# Design review: a minibinder for an Activator of Hsp90 ATPase homologue domain

The target is a bacterial Activator of Hsp90 ATPase homologue 1/2-like C-terminal domain-containing protein.

Target sequence: MTAPASEGVEIVRDFAAPPADVFEAWTTAERFSRWFGGPAVDVPLDRLAYEPVEGAGWAATMILPDGNAMDWAGDFVEVQAPVRLVLTITDAPDAPERATVTVDLSPAPIGTTMRFTQETPGFSAEQQQGLVAGWQGFFDELAAGLPARG

Starting binder sequence: PPLFFFPGGGGSPFGRRRANREEIRRLRRRIRRVQKFADALLEMIEEILEENEDEDLDEESVERVESLYAIYQFVYYYFLRRLERALRRLLEEE

Predicted starting complex, target first:
């Protein structure tokens, strides 16, 4: 089966917390480090530069227990608290290519609906499904860190 | 290293070929680095699964495997596959 590749992925996900809390999970260095790394991977705060101001760069390091590490970097493109965040991600700060991700938050009866998008030109459906699964795993960690709805 | 040099930005064919070769080398290094990290994630997952081959995983081990696998999927499908595609495009231009 050869369906044409779409131009991107979209994840629509509800969280049982207000938009400001979900936005804070994306835009607070300590919160980001908890869900971007998860329980098996360390994202140390002393190697994390994550101040979400439009035009600012960010940087993070993932460290595995065996010592293998991966450096990430990017830029904050749009920061509109608490409704919209656009940032970029790269494995190589000195290269021009960036992965752009867009987060839109709106109120919902349960708390917040997040619309997450990422452009994926030239990806096959299998590649897009794998990418979606990876982001959903990060979002599971994000959700686990949100405060209970009061 | 420069065997020859064309001053200015005149679009020299030798400069463009050197730029492509340099970019190919950079992409290969990035691919190796990202692949090494992806392989390390898989090794950790495999170790957890092998240690529990005859038993159901406990909740903590399931959470660890799911977290590692999410990171692996992100690294593999978005970064590694993009770099390999970019490299293939440059090699086809040669």
């Amino acid at each position: 089966m050869t369906a044409p590749a779409s131009e991107g992925v979209e994840i629509v996900r509800d969280f049982a917390a207000p938009p400001a809390d979900v936005f804070e999970a994306w835009t607070t260095a300590e919160r980001f480090s908890r869900w971007f790394g998860g329980p098996a991977v360390d994202v140390p705060l002393d190697r994390l530069a994550y101040e979400p101001v439009e035009g600012a760069g960010w940087a993070a390091t993932m460290i595995l227990p065996d010592g293998n590490a991966m450096d990430w970097a990017g830029d904050f493109v749009e920061v509109q608290a608490p409704v919209r965040l656009v940032l970029t991600i790269t494995d190589a700060p000195d290269a021009p290519e960036r992965a752009t991700v867009t987060v839109d938050l709106s109120p919902a009866p349960i708390g917040t609906t997040m619309r997450f998008t990422q452009e994926t030109p030239g990806f096959s459906a299998e590649q897009q499904q794998g990418l979606v699964a990876g982001w959903q795993g990060f979002f599971d960690e994000l959700a686990a860190g949100l405060p209970a709805r009061g | 290293p420069p065997l020859f040099f064309f001053p200015g930005g005149g679009g020299s064919p030798f400069g463009r070929r050197r730029a492509n070769r340099e970019e190919i080398r950079r992409l290969r290094r990035r691919i190796r680095r990202v692949q090494k990290f992806a392989d390390a994630l898989l090794e950790m997952i495999e170790e957890i699964l092998e240690e529990n081959e005859d038993e159901d995983l406990d909740e903590e081990s399931v959470e660890r495997v799911e977290s590692l696998y999410a990171i692996y999927q992100f690294v593999y499908y978005y970064f590694l596959r993009r770099l390999e595609r970019a490299l293939r495009r440059l090699l086809e231009e040669e």

All structures here are generated by a model, and every effect on binding is predicted from them rather than measured.

## 1. Tyr77→Leu

Tyr77, on the binder's second helix, lies against Gln127, Gly130 and Leu131 of a target helix. The Tyr77→Leu variant shows poorer predicted binding, so the starting design remains the parent sequence.

Leucine keeps only the contact with Gly130. Glycine leaves a flat patch on a helix, and a broad aromatic ring probably covers that patch and its neighbours better than a shorter, branched side chain.

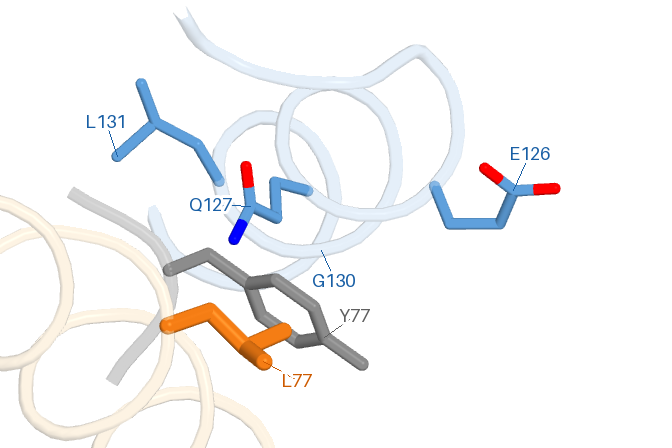
Tyr77→Leu beside target Gln127, Gly130 and Leu131, with the old side chain in gray, the new one in orange and target residues in blue. Each close-up shows one of several predicted models, with close polar atoms joined by dashes; only those that persist from model to model count as bonds in the text.

## 2. Phe37→Ile

Phe37, on the binder's first helix, spreads across the target's strand residues Met62, Leu64, Asn68, Ala69 and Met70. Under Phe37→Ile, binding to the target is predicted to be far worse, and the swap is dropped.

Isoleucine still reaches Leu64, Asn68 and Met70 but loses Met62 and Ala69, and binder Val34 parts from target Met70. Hydrophobicity alone seems insufficient here, since the patch appears to need the reach and flat face of the ring.

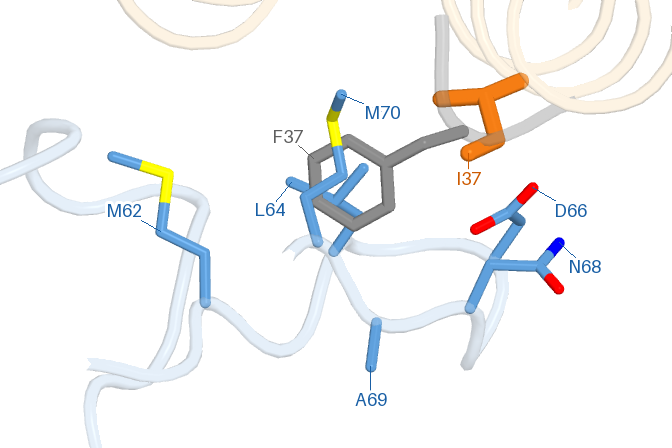
Phe37→Ile with target Met62, Leu64, Asn68, Ala69 and Met70.

## 3. Ala70→Leu

The binder's Ala70, on the second helix, sits against target Gly134 and Gly137. Against the target, the Ala70→Leu variant is predicted to perform worse than the parent sequence, so alanine stays.

Leucine touches target Ala133 in place of the glycines, and binder Phe74 loses target Phe36. A new hydrogen bond from binder Tyr77 to target Glu126 does not make up the difference. A methyl group probably lets the two helices approach more closely than leucine allows.

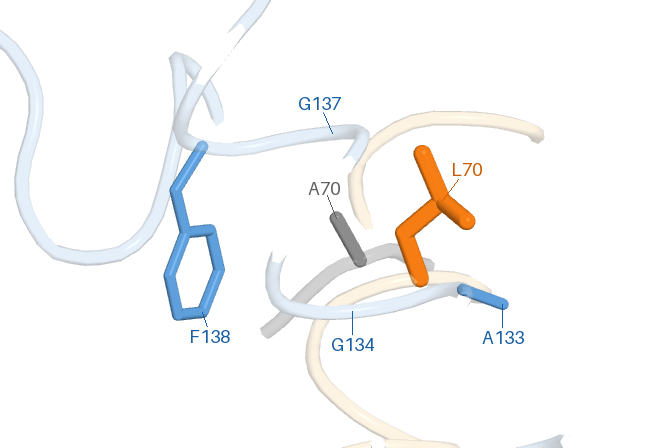
Ala70→Leu facing target Ala133, Gly134, Gly137 and Phe138.

## 4. Phe37→His

This trial puts a smaller, polar ring in place of binder Phe37, which covers the target patch around Met62, Leu64 and Met70. The Phe37→His variant shows much poorer computed binding and is set aside.

The binder shifts its pose. Histidine forms a hydrogen bond with target Asp66 and keeps Asn68, but leaves both methionines, Leu64 and Ala69. The polar contact is apparently a poor exchange for burying that largely nonpolar surface.

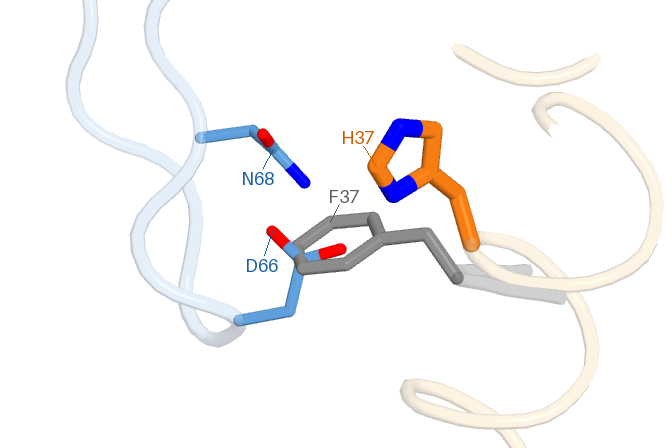
Phe37→His near target Asp66 and Asn68, with the old binder overlaid on the new pose.

## 5. Tyr78→Leu

Tyr78, on the binder's second helix, nestles among target Ala99, Gln118, Phe123 and Leu131 and hydrogen-bonds to Gln118. Under Tyr78→Leu, modelled binding is worse, and tyrosine is retained.

Leucine only grazes the surrounding target residues and cannot make the hydrogen bond. Binder Ile71 also loses target Met62 and Phe138. The likely problem is an underfilled pocket, although this swap cannot separate the value of the ring from that of its hydroxyl.

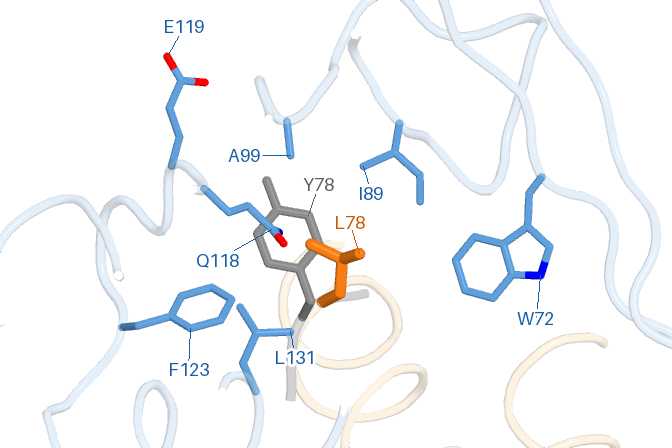
Tyr78→Leu among target Trp72, Ile89, Ala99, Gln118, Phe123 and Leu131.

## 6. Arg81→Lys

Arg81, on the binder's second helix, makes only glancing contact with target Gln127. The Arg81→Lys variant is predicted to perform better than the parent sequence and takes its place.

Lysine touches Gln127 just as lightly, while binder Tyr78 gains a contact with target Thr120. A slimmer side chain of the same charge may give the nearby tyrosine room to settle, but the lysine's own contacts do not explain the gain.

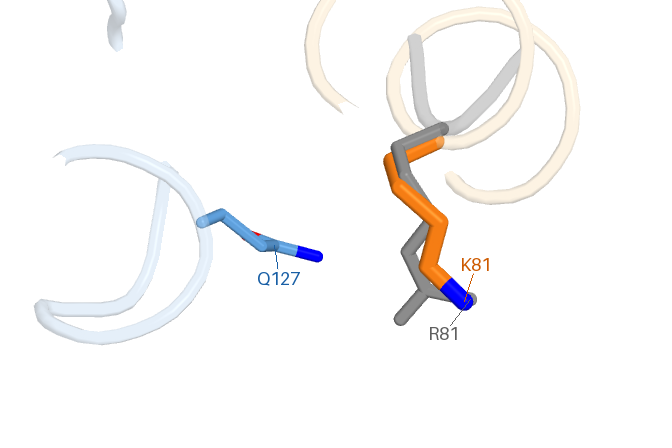
Arg81→Lys next to target Gln127.

## 7. Glu84→Lys

Glu84 lies further along the binder's second helix and has no consistent contact with the target. The Glu84→Lys variant shows far poorer predicted binding and is not carried forward.

Lysine finds no steady partner on the target either. Elsewhere, binder Ile71 loses target Met62 and binder Tyr78 loses target Thr120, changes that hardly explain so large an effect. One possibility is that glutamate stabilizes its own helix among the binder's Lys81, Arg85 and Arg88, where another positive charge would add repulsion.

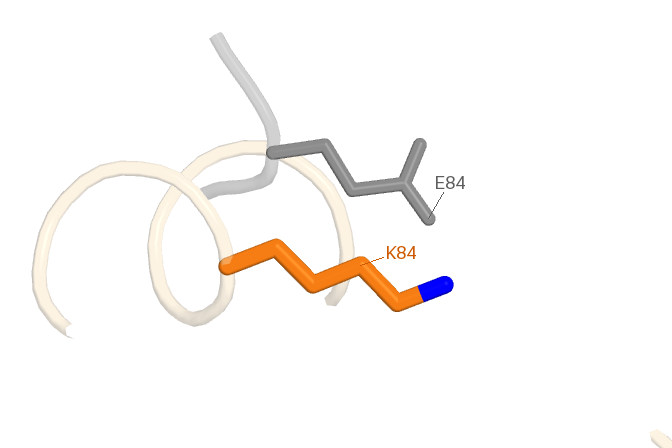
Glu84→Lys on the binder, with no target residue near enough to draw.

## 8. Met44→Arg

Met44, on the binder's first helix, rests against target Leu64 and Pro65, where a strand gives way to a loop. Under Met44→Arg, binding to the target is predicted to be better. The parent sequence now carries both Arg44 and Lys81.

Arginine keeps Pro65 and gives up Leu64, and binder Arg85 gains a hydrogen bond to the backbone of target Gly122. Arginine may suit this edge of the site because its aliphatic stem can lie on proline while its charged tip stays in water. Target Asp66 could also favor a positive charge nearby, though no salt bridge to it appears.

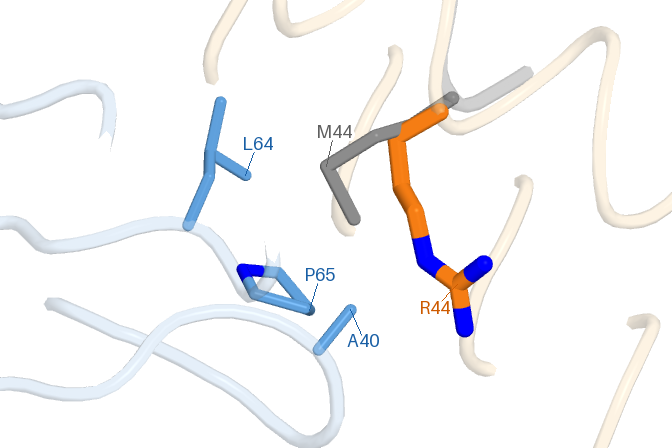
Met44→Arg with target Ala40, Leu64 and Pro65.

## 9. Ile71→Leu

Ile71, on the binder's second helix, fits into a hydrophobic cluster of target Val41, Met62 and Phe138. In the predictions, the Ile71→Leu variant performs far worse than the parent sequence, which keeps isoleucine.

Leucine touches the same target residues, but binder Arg44 loses target Pro65, and binder Arg64 loses target Pro39 and Ala40. Moving the side chain's branch point may change how the helix seats and loosen its hold on those loops. An unchanged set of neighbours does not guarantee an equally good fit.

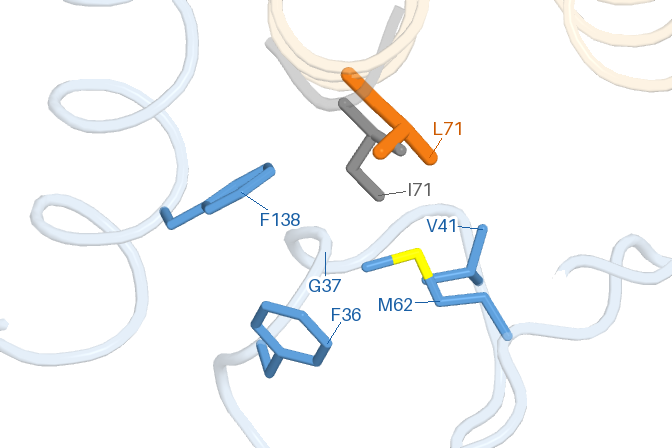
Ile71→Leu among target Phe36, Gly37, Val41, Met62 and Phe138.

## 10. Glu84→Lys with Arg44 present

The charge reversal at binder Glu84 is repeated on the updated parent sequence, where the glutamate still has no steady target partner. The Glu84→Lys variant again shows much poorer predicted binding and is discarded.

Lysine remains out of steady contact. This time the losses fall on the first helix, with binder Val34 leaving target Met70 and binder Phe37 leaving target Met62. The penalty recurs while the lost contacts differ, which suggests an indirect cause such as charge balance within the binder.

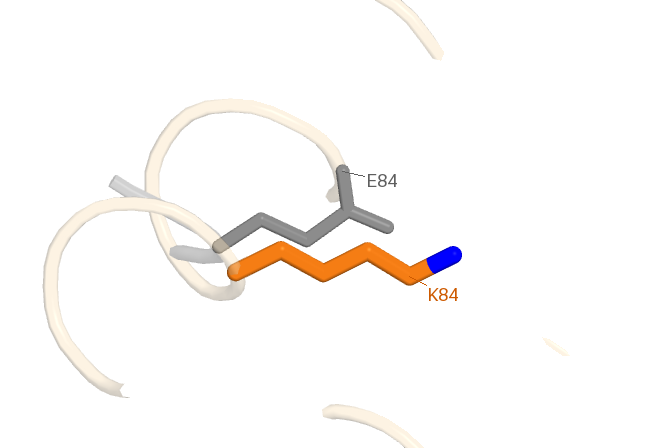
Glu84→Lys with the old binder overlaid on the new pose and no target residue within drawing range.

## 11. Phe74→Met

Phe74, on the binder's second helix, occupies a largely aromatic pocket formed by target Trp72, Leu131, Trp135 and Phe138. Under Phe74→Met, computed binding is worse, so phenylalanine remains.

Methionine keeps Trp135 and Phe138 and picks up target Gly134, but loses Trp72 and Leu131. Its contacts are now confined to the target helix. The rigid ring probably does better because it spans the gap between that helix and the strand bearing Trp72.

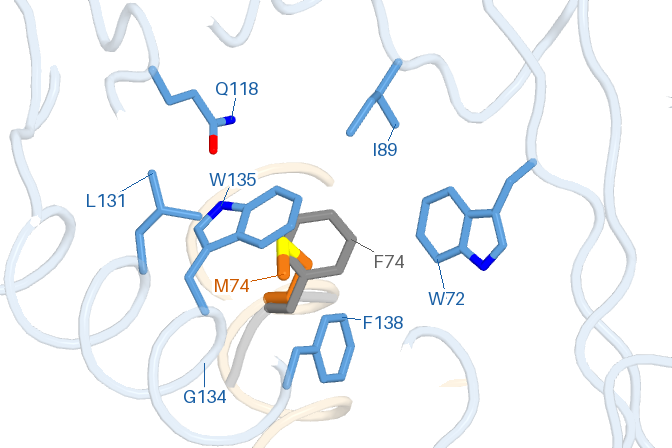
Phe74→Met with target Trp72, Leu131, Gly134, Trp135 and Phe138.

## 12. Arg82→Lys

Arg82, on the binder's second helix, leans on Phe123 in a target loop. Against the target, the Arg82→Lys variant is expected to perform on par with the parent sequence, and the swap is not adopted.

Lysine brushes target Asp91, Glu97 and Phe123, and binder Tyr78 gains target Thr120. Either long, positive side chain seems acceptable near these acidic residues. The Thr120 contact also appears in trial 6, so its return here suggests that it is not enough by itself to improve a design.

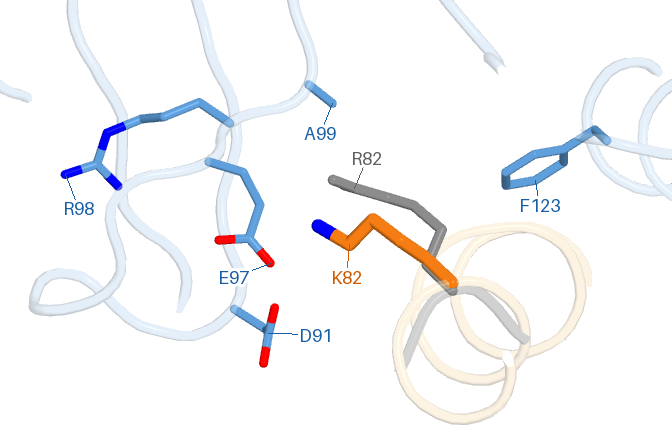
Arg82→Lys near target Asp91, Glu97 and Phe123.

## 13. Arg33→Tyr

In the current parent sequence, Arg33 on the binder's first helix only skims target Asp91 and Ala92. The Arg33→Tyr variant shows poorer modelled binding and is left behind.

Tyrosine hydrogen-bonds to the backbone of target Ala69 and Asp71 and lies against Met70, while binder Arg82 gains a salt bridge with target Glu97. These added contacts do not account for the result. Removing a positive charge near Asp91, or stripping water from polar backbone groups, may cost more than they return.

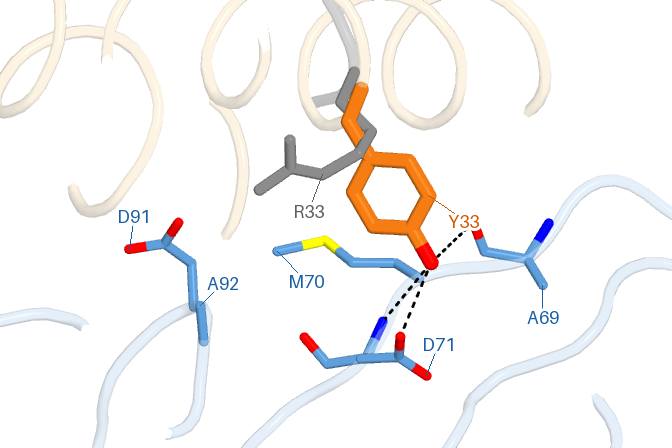
Arg33→Tyr with target Ala69, Met70, Asp71, Asp91 and Ala92.

## 14. Val34→Ser

Val34, on the binder's first helix, is tucked against target Met70 and Asp91. Under Val34→Ser, predicted binding is far worse, and valine is kept.

Serine makes only faint contact with either residue. On the binder's second helix, Tyr78 loses target Gln118 and Phe79 loses target Ile89. Valine probably acts as a small hydrophobic wedge, and a shorter, polar side chain may leave a gap that unsettles the aromatic residues nearby.

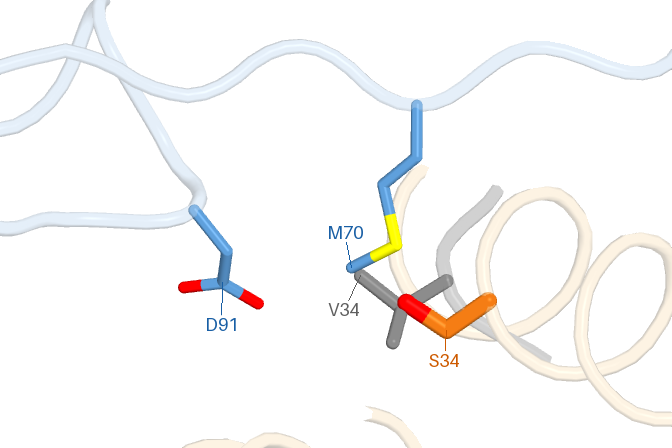
Val34→Ser beside target Met70 and Asp91.

## 15. Phe79→Asn

Phe79, on the binder's second helix, covers target Trp72, Ile89, Thr90 and Asp91. The Phe79→Asn variant is computed to perform much worse than the parent sequence and is dropped.

Asparagine touches target Met70, Trp72 and Asp91 but no longer reaches Ile89 or Thr90. Binder Tyr78 gains a hydrogen bond to the backbone of target Ile89, without rescuing the variant. The amide likely buries less nonpolar surface than the ring and is costly to remove from water.

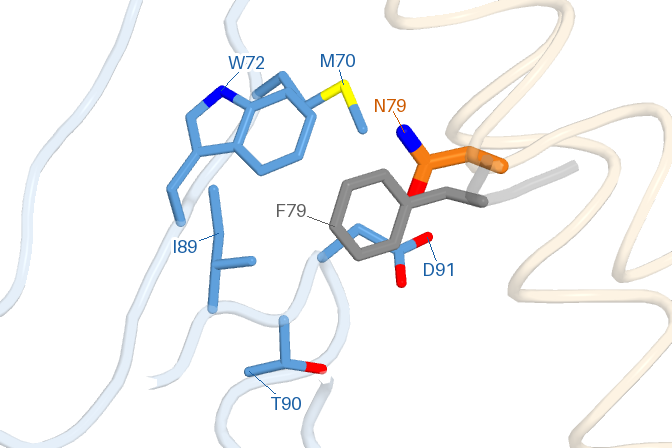
Phe79→Asn with target Met70, Trp72, Ile89, Thr90 and Asp91.

## 16. Arg30→Leu

Arg30, on the binder's first helix, forms salt bridges with Asp91 and Glu97 in a target loop and lies along Ala92. The Arg30→Leu variant shows far poorer predicted binding, so arginine stays.

Leucine preserves the Ala92 contact but cannot pair with either acid. More distant contacts also disappear, including that of binder Arg44 with target Pro65. The salt bridges appear to anchor this end of the helix in a way that nonpolar contact cannot.

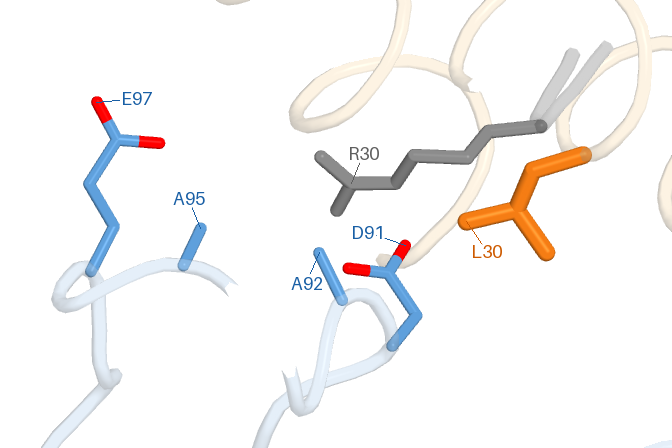
Arg30→Leu facing target Asp91, Ala92, Ala95 and Glu97.

## 17. Phe37→Tyr

This swap adds a hydroxyl to binder Phe37, whose ring still lies across target Met62, Leu64, Asn68, Ala69 and Met70. Under Phe37→Tyr, binding is predicted to be far worse, and the parent sequence is unchanged.

The variant cannot be placed reliably on the target, so its contacts are unknown and any explanation is tentative. The hydroxyl may lack either room or a hydrogen-bonding partner. Together with the isoleucine and histidine trials, this suggests a site that selects for both the shape and the nonpolar character of phenylalanine.

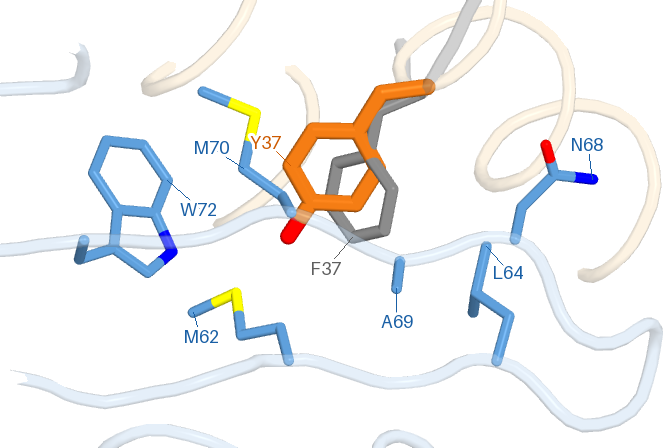
Phe37→Tyr with the variant overlaid on the earlier design's pose, beside target Met62, Leu64, Asn68, Met70 and Trp72.

## 18. Arg30→Lys

This trial keeps the positive charge at binder position 30, where arginine pairs with target Asp91 and Glu97 and touches Ala92. The Arg30→Lys variant is predicted to perform far worse than the parent sequence and is not retained.

Lysine forms neither salt bridge and only grazes Asp91 and Ala92. Binder Phe37 also loses target Met62, and binder Tyr78 loses target Gln118. Charge alone seems inadequate, probably because engaging both acids takes arginine's longer reach and broad guanidinium group.

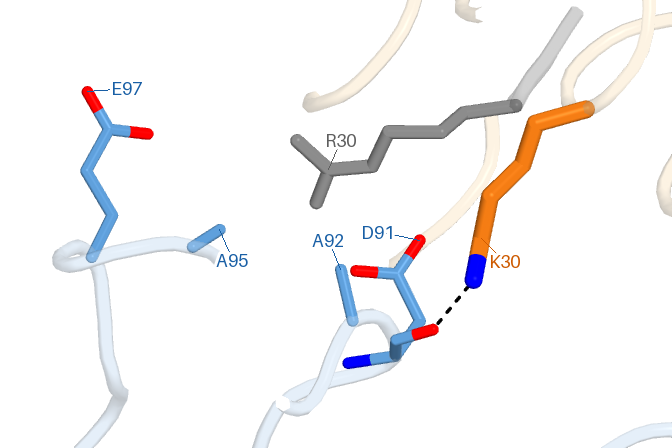
Arg30→Lys with target Asp91, Ala92, Ala95 and Glu97.

## The resulting design

The best design overall carries Arg81→Lys and Met44→Arg. It is predicted to bind better than the starting design, and its interface is modelled with confidence.

Final binder sequence: PPLFFFPGGGGSPFGRRRANREEIRRLRRRIRRVQKFADALLERIEEILEENEDEDLDEESVERVESLYAIYQFVYYYFLKRLERALRRLLEEE

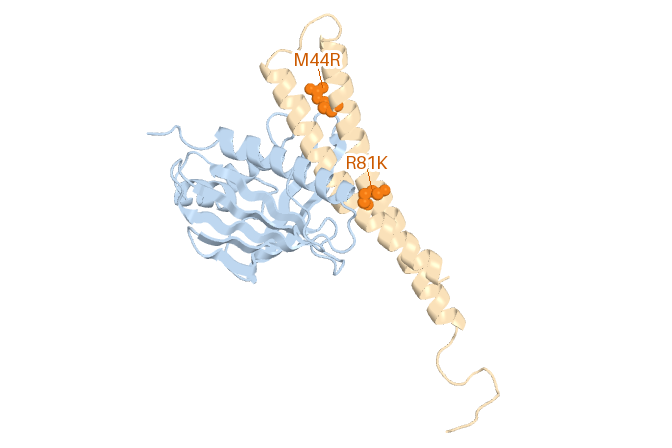
The final complex, with the target in pale blue, the binder in pale orange and the changed side chains, Arg44 and Lys81, as orange spheres.

## What this target wants from a binder

The predictions favor a closely fitted hydrophobic face built from two helices. On the binder's first helix, that means phenylalanine at 37 over target Met62, Leu64 and Met70, supported by a compact nonpolar residue such as valine at 34. On the second, they favor isoleucine at 71 and aromatic rings at 74, 77, 78 and 79, which together meet the target's helix and the strands around Trp72 and Ile89. Binder position 70 does better small, opposite target Gly134 and Gly137.

Around this core, the predictions favor arginine at binder position 30 to pair with target Asp91 and Glu97, arginine at 44 beside target Pro65, and lysine at 81. Arginine is preferred to tyrosine at 33, while 82 accepts arginine or lysine. Glutamate is strongly preferred to lysine at 84, despite having no steady contact with the target.

The changes to avoid, on these predictions, are trading core rings for aliphatic or polar side chains, adding bulk opposite the target's helical glycines, and reversing the charge at 84. Conservative swaps also need care, since Ile71→Leu, Arg30→Lys and Phe37→Tyr all carry large predicted penalties, the last without a reliable structure to explain it.